Target, a 4'-phosphopantetheinyl transferase domain-containing protein from Oomycota (possibly just one domain of it): MAPRVFGVGVDVALVSRFERSFARFGERLLRRAFHPTEIAEFYARPSAERATFLASRWAVKEATFKAFQRYRVPFPEIHAVRRGLERPAVPTALPVTEHSKALRLQFSGETEALAKRLRLVEPHVSISHDGDYAVAYVLLQQEVDGELSETMTS

Starting binder, a nanobody: EVQLVESGGGLVQPGGSLRLSCTTSTSSKTILAMGWYRQAPGKQRELVASITDTGEKYYADSMKGRFTISRDNARNTVFLEMNNLTTEDTAVYYCNAILLDRGGRLSQYWGQGTQVTVSS

Computed backbone of the complex, before any changes:
């Protein structure tokens, strides 16, 4: 079985917008739009990094929302965590980063249940930022059981 | 009730080392992050280091390479190893914990602070 692309999303967020929004709304912004794990990470970070963190995670939520296409998933049920990357298995003469982490998308609540029913597998997320901009790209993949479509009769 | 108990501060000579410890007690809340802040006289409280329940660590830039944070999840205890201390590290060090209650409400808690003094 091979997964197919279910949806893709990209979003750009302004860091300065989130600096102003947090100054204005404080914890209400966090509680309404962010997962409790993200809120904890926000406070765990040095204050100088916090606006960039909010902008980047908002871009992830917007990109994810776009990638879900017709399903309207709530932002607090979407978050990203860092996971250690597996050691490269393919030999190469090229340099390899020895210990690295990558962001991985996680769902909670009804979004998690929906993702399981849709058989979404290995969702990917990438973030970049430069100056006042944070960009996120999200790829959702769906496991397709071609064997079931022809050989399984109800 | 949430309580944070710090230990390990004291007086040390420049170049020396200290290990701070903080235990968070709670019967009903989930600990999402713990860490250390410090405040020197006339300065604002600043983050030193923090660690999340998934093991992600954060350091202020000036502490990288000299300070190490770690956590014993079974005992809800966070440790700060401070090496190669200078007089600029003299401050009150406060334990911080970020907890989630069963209703989904997130709160921060602070210890009483422990004095670290670096002096020859």
């Amino acid at each position: 079985m091979a997964p197919r692309v279910f949806g893709v999303g990209v979003d750009v967020a302004l860091v300065s917008r989130f600096e102003r929004s947090f100054a204005r709304f404080g914890e209400r912004l966090l509680r309404r739009a962010f997962h409790p794990t993200e809120i904890a990470e926000f406070y765990a970070r040095p204050s100088a990094e916090r606006a960039t963190f909010l902008a980047s995670r908002w871009a992830v939520k917007e990109a994810t929302f776009k990638a879900f296409q017709r399903y309207r998933v709530p932002f607090p049920e979407i978050h990203a965590v860092r996971r250690g990357l597996e050691r490269p298995a393919v030999p190469t003469a090229l340099p390899v980063t020895e210990h690295s982490k990558a962001l991985r998308l996680q769902f909670s609540g009804e979004t998690e249940a929906l993702a399981k029913r849709l058989r979404l597998v290995e969702p990917h997320v990438s973030i970049s930022h430069d100056g006042d901009y944070a960009v996120a790209y999200v790829l959702l993949q769906q496991e397709v059981d071609g064997e079931l479509s022809e050989t399984m009769t109800s | 009730e949430v309580q944070l108990v710090e230990s390990g501060g004291g007086l040390v000579q420049p170049g020396g080392s200290l290990r701070l410890s903080c235990t968070t007690s709670t019967s009903s809340k989930t600990i999402l992050a713990m860490g250390w802040y410090r405040q020197a006289p006339g300065k604002q409280r600043e983050l030193v280091a923090s660690i999340t329940d998934t093991g992600e660590k954060y350091y202020a830039d000036s502490m990288k390479g000299r300070f190490t944070i770690s956590r014993d999840n079974a005992r809800n205890t966070v440790f700060l190893e401070m090496n190669n201390l200078t007089t600029e590290d003299t401050a009150v060090y406060y334990c911080n914990a970020i907890l989630l209650d069963r209703g989904g409400r997130l709160s921060q808690y602070w210890g009483q602070g422990t004095q670290v003094t670096v002096s020859s």

The site was mostly helical, centered on target P36, T37, I39, A40, E41, Y43 and A44, with R45 and P46 in a loop, E49 nearby, and R82 and K101 on strands. Numbering is sequential along each chain rather than by an antibody scheme. All structures and binding changes here are computer predictions, not laboratory observations. Swaps always refer to the binder, and each candidate was compared with the parent sequence, meaning the best design so far.

The first candidate was A33->V/S107->N. In CDR1, A33 only grazed target A40 and A44, while S107 in CDR3 had no steady contact. The pair was predicted to be harmless but no help, and was not kept. V33 packed against both target alanines and N107 found no partner. Binder Y58 lost its contacts with target E41, and binder I98 its contact with target A40, which may have offset the gain.

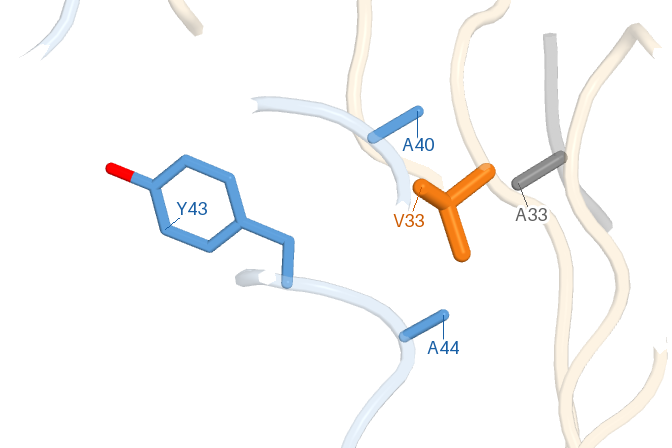
A33->V beside target A40, Y43 and A44, with the old side chain gray, the new one orange and target residues blue. In every panel, a dashed line is a polar contact in that particular model; only those that persist from model to model count as bonds in the text.

Next came E56->D/R105->W. E56 in CDR2 lay against target R82 and formed a salt bridge with target K101; R105 in CDR3 had no lasting contact. This ranked far worse, with no reliable binding pose. Aspartate keeps the charge but is a carbon shorter, so it may have fallen short of the basic residues, though the bulky tryptophan could also be responsible.

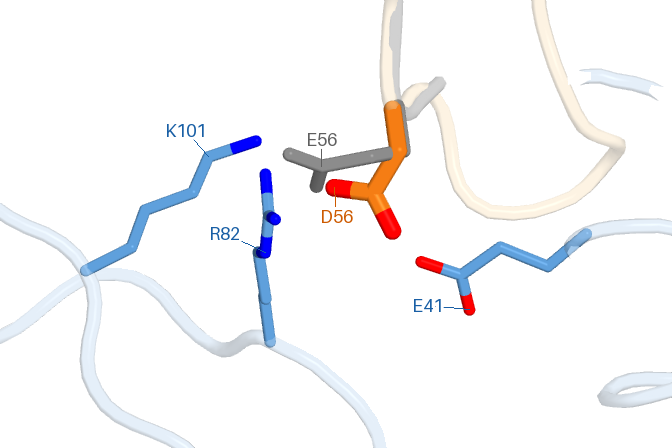
E56->D with target E41, R82 and K101.

Y58->L/I98->V changed two interface residues. Y58 in CDR2 hydrogen-bonded to target E41 and packed against E41, A44 and R45, while I98 in CDR3 covered target A40 and Y43. The swaps were predicted to destabilize the complex severely, and no convincing arrangement emerged. Leucine lacks tyrosine's hydroxyl and flat ring, and valine has less reach than isoleucine, so either loss could have mattered.

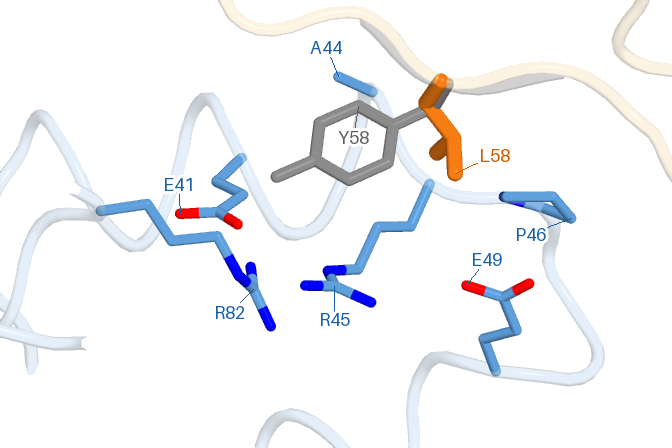
Y58->L laid onto the parent's pose, near target E41, A44, R45 and P46.

In S50->E/Q108->Y, the serine in CDR2 had rested on target A44 and hydrogen-bonded to its backbone, and the glutamine in CDR3 had just brushed target Y43. The candidate ranked much worse and could not be placed with confidence. A long, charged glutamate probably fit poorly where a small hydroxyl had met the backbone, but the tyrosine's share is unknown.

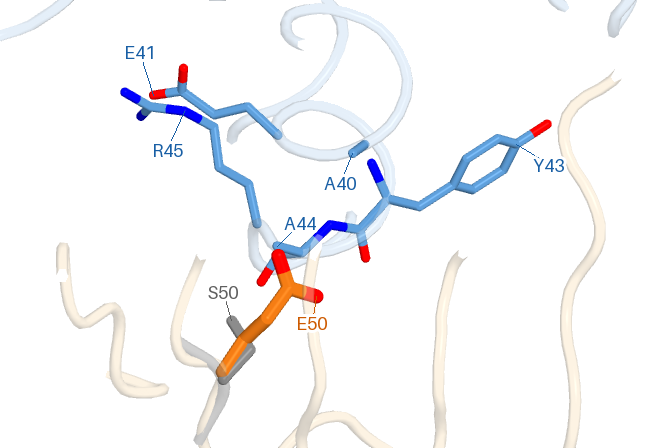
S50->E laid onto the parent's pose, near target A40, E41 and A44.

L100->V/R105->D altered CDR3, where L100 packed against target P36 and R105 had no regular partner. The prediction was strongly harmful, with the pose left uncertain. Valine may have been too short to cover the proline, or the charge reversal may have disturbed the loop.

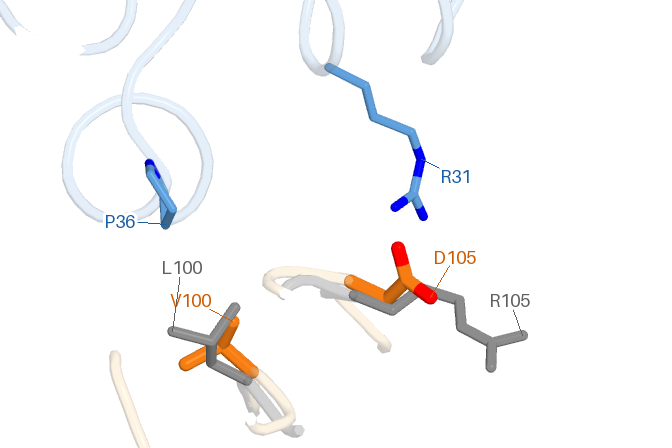
L100->V/R105->D laid onto the parent's pose, with target R31 and P36.

A33->M/S50->D replaced the alanine that grazed target A40 and A44 and the serine bonded to the backbone of target A44. It ranked far below the parent sequence and gave no dependable pose. Both positions faced the same close-lying helix surface, where a long methionine or a partly buried carboxylate would plausibly be hard to accommodate.

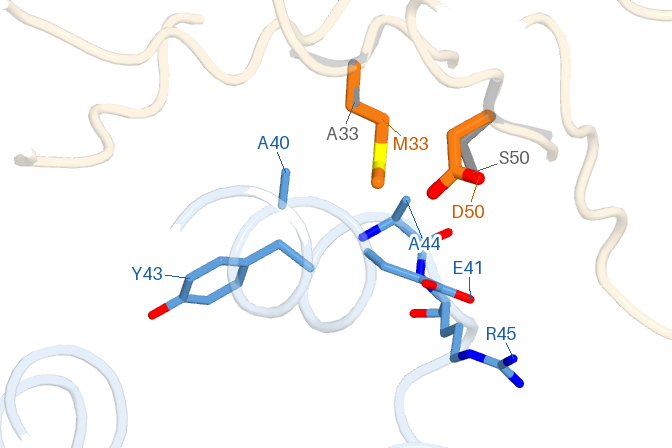
A33->M/S50->D laid onto the parent's pose, near target A40, E41 and A44.

A33->V/Q108->F involved two light contacts, A33 with target A40 and A44, and Q108 with target Y43. This was predicted to stabilize the complex, and it became the parent sequence. V33 packed against both alanines and F108 against Y43, although binder Y58 stopped packing on target E41. Nonpolar side chains had apparently filled out loose spots. Since V33 had brought no gain alongside N107, the aromatic contact is an appealing explanation, but F108 was never tried alone.

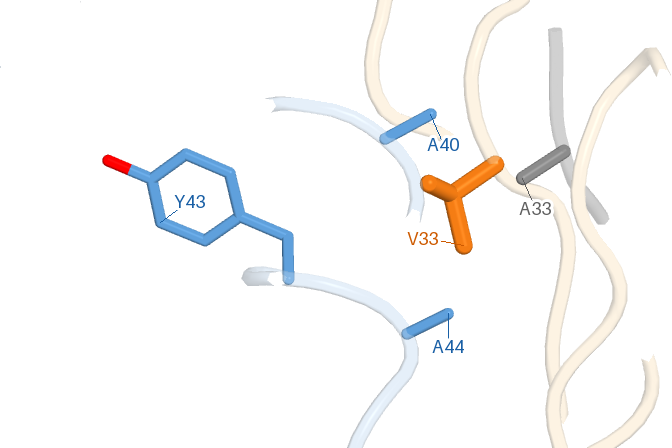
A33->V with target A40, Y43 and A44.

With S50->R/L106->F, the residues replaced were the serine bonded to target A44 and a CDR3 leucine lying against target E27 and I39. The ranking fell sharply. The nanobody adopted a different pose, with R50 against target A40 and E41, and F106 against target L30, R31, I39 and Y43. The backbone hydrogen bond from position 50 was gone, and the larger side chains probably did not fit the earlier arrangement.

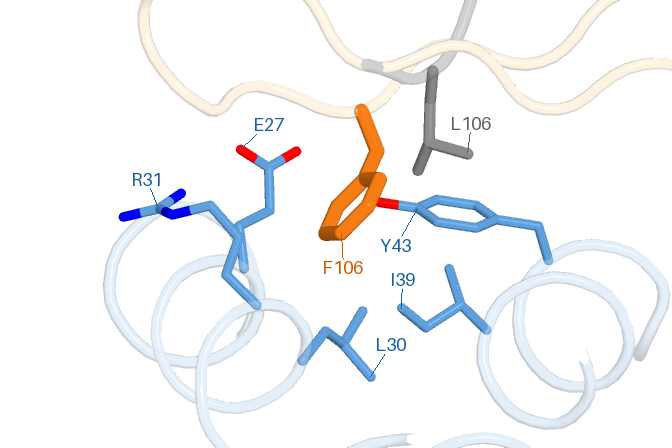
L106->F with target E27, L30, R31, I39 and Y43.

The following candidate was Y58->L/L100->I. In the parent sequence, Y58 hydrogen-bonded to target E41 and packed against A44 and R45, while L100 sat on target P36. The pair was predicted to be very harmful, and no trustworthy pose was found. Losing the tyrosine again looked costly, though isoleucine's different branching could also have spoiled the fit on the proline.

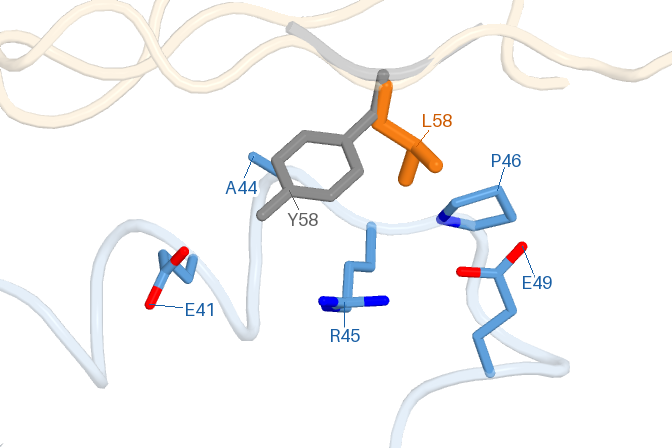
Y58->L laid onto the parent's pose, near target E41, A44 and R45.

Y58->I/L100->M revisited the same contacts, the tyrosine's with target E41, A44 and R45 and the leucine's with target P36. It too ranked far worse, without a well-defined pose. Both replacements were hydrophobic, which suggests that nonpolar character alone was insufficient at one or both positions.

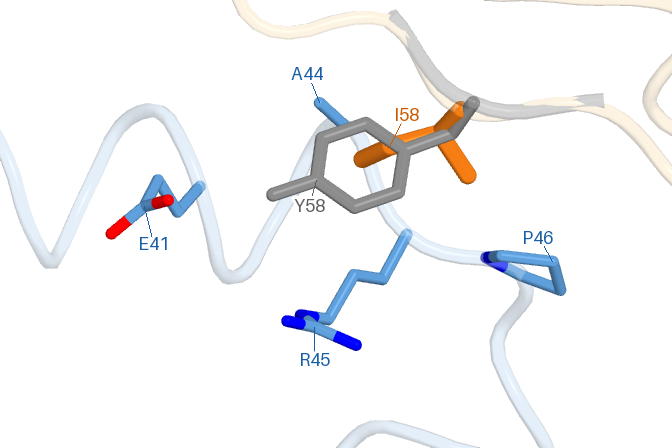
Y58->I laid onto the parent's pose, near target E41, A44 and R45.

G104->A/L106->M lay in CDR3, where G104 skimmed target R31 and L106 packed against target E27 and I39. A large destabilization was predicted, and the binding mode was unresolved. Glycine allows backbone shapes that alanine disfavors, and methionine is more flexible than leucine, so either might have unsettled the loop.

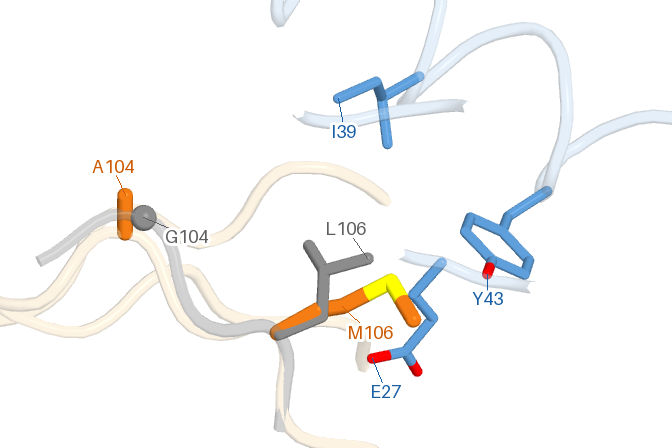
G104->A/L106->M laid onto the parent's pose, with target E27, I39 and Y43.

T54->D/Y59->G changed CDR2, where T54 had no steady contact and Y59 only brushed target P46. This ranked better and was carried forward. D54 formed a salt bridge with target R82 and a backbone hydrogen bond with target K101, while G59 stayed marginal at P46. Binder Y58 regained its packing on target E41, and binder L106 picked up target A40. An added acid beside the basic patch is the likeliest reason, although the two swaps were not separated here.

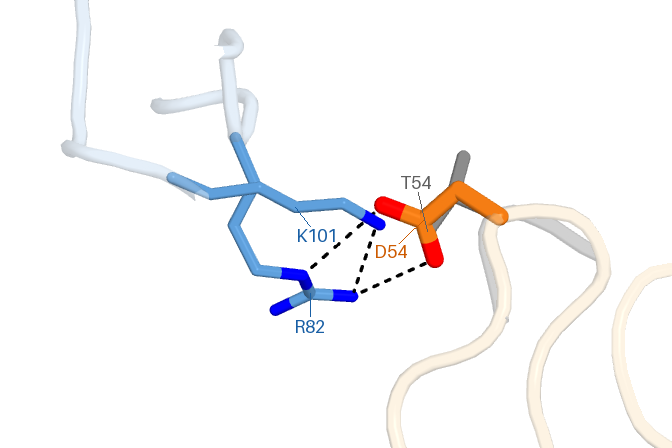
T54->D with target R82 and K101, the old binder laid onto the new pose.

Then came G59->Y/I98->V, restoring tyrosine where glycine skimmed target P46 and shortening the isoleucine that packed against target A40. It was predicted to be harmful and was dropped. Y59 made no steady contact, and V98 packed against target Y43 instead of A40. Reduced cover of that alanine may explain the decline.

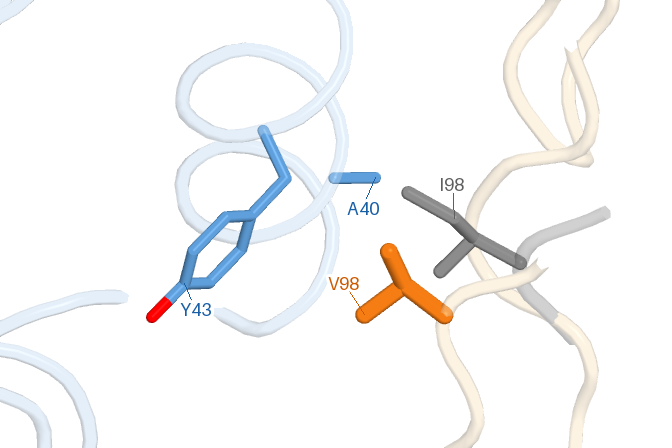
I98->V with target A40 and Y43.

G55->Y/G59->Y replaced two CDR2 glycines, G55 with no steady contact and G59 at the fringe of target P46. The pair was predicted to be helpful and became the parent sequence. Y55 had no consistent partner and Y59 only grazed P46, so their contacts do not explain the gain. Replacing glycines might have steadied the loop. Y59's presence here also made V98 the stronger suspect in the previous candidate.

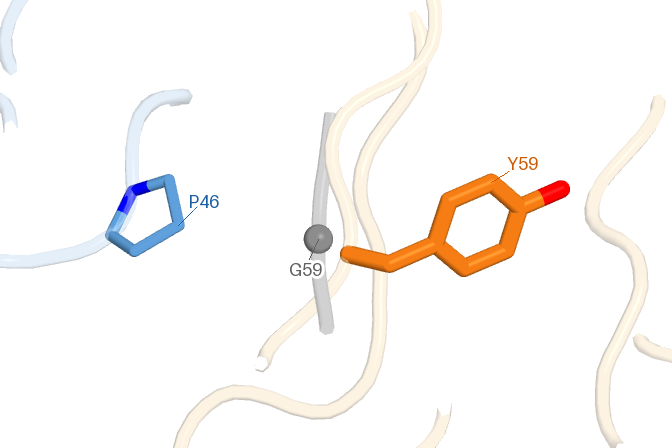
G59->Y beside target P46.

In Y58->L/Y59->K, the outgoing Y58 hydrogen-bonded to target E41 and R45 and packed against both, as well as A44; Y59 lightly touched target P46. This candidate ranked much worse. L58 kept the packing but neither hydrogen bond, and K59 packed against P46. Binder L47 and T52 gained contacts with target R45 and E41 respectively, but binder D54 lost a salt bridge with target K101, and binder L106 came off target P36. The extra packing apparently could not make up for the lost polar bonds.

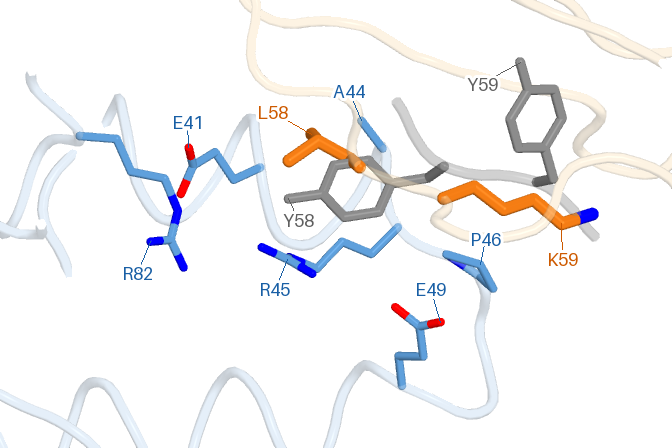
Y58->L/Y59->K near target E41, A44, R45 and P46.

Y58->S/G104->L replaced that same tyrosine on target E41, A44 and R45, along with a glycine now skimming target P36. It was predicted to destabilize the complex greatly, leaving no credible pose. Serine has a hydroxyl but probably cannot reach as far without the ring, and leucine may have strained or crowded CDR3.

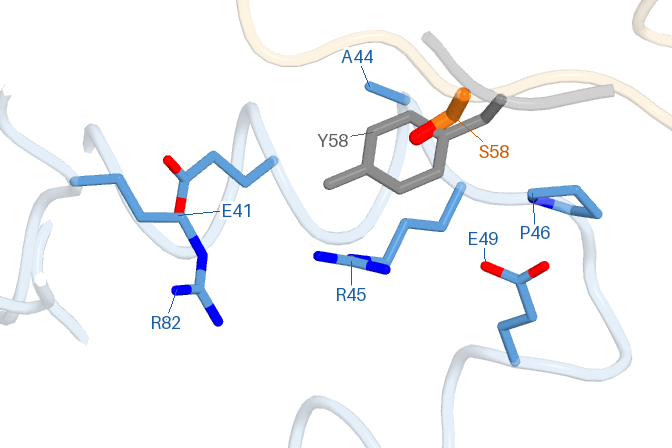
Y58->S near target E41, A44 and R45.

The best design overall came from the G55->Y/G59->Y candidate. With position 59 back to tyrosine, it differed from the start by A33->V/T54->D/G55->Y/Q108->F. It ranked far better than the starting nanobody, and its interface was predicted with confidence.

Final sequence: EVQLVESGGGLVQPGGSLRLSCTTSTSSKTILVMGWYRQAPGKQRELVASITDDYEKYYADSMKGRFTISRDNARNTVFLEMNNLTTEDTAVYYCNAILLDRGGRLSFYWGQGTQVTVSS

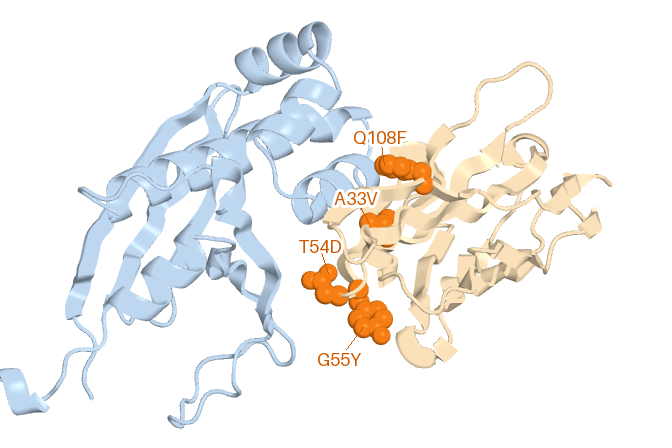
The final complex, target pale blue and binder pale orange, with side chains that differ from the start as orange spheres.

For this target, the predictions favored close nonpolar cover of the helix: binder L32 on target T37 and A40, V33 on A40 and A44, I98 on A40, L106 on P36 and I39, and an aromatic F108 on Y43, with framework L47 on P46 in the adjoining loop. They also favored a small hydroxyl at binder position 50 for the backbone of target A44, a tyrosine at 58 to pack and hydrogen-bond at target E41 and R45, and the acids D54 and E56 facing target R82 and K101. Binder Y55 belonged to the best design, but its role remained unexplained.

The predictions disfavored candidates that replaced binder Y58, put a charged or large residue at 50, shortened E56 or I98, or altered L100, G104, R105 or L106, even conservatively. Because every swap came with a partner, these cautions are inferences, best supported at positions 58 and 50, where several different replacements all accompanied large predicted losses.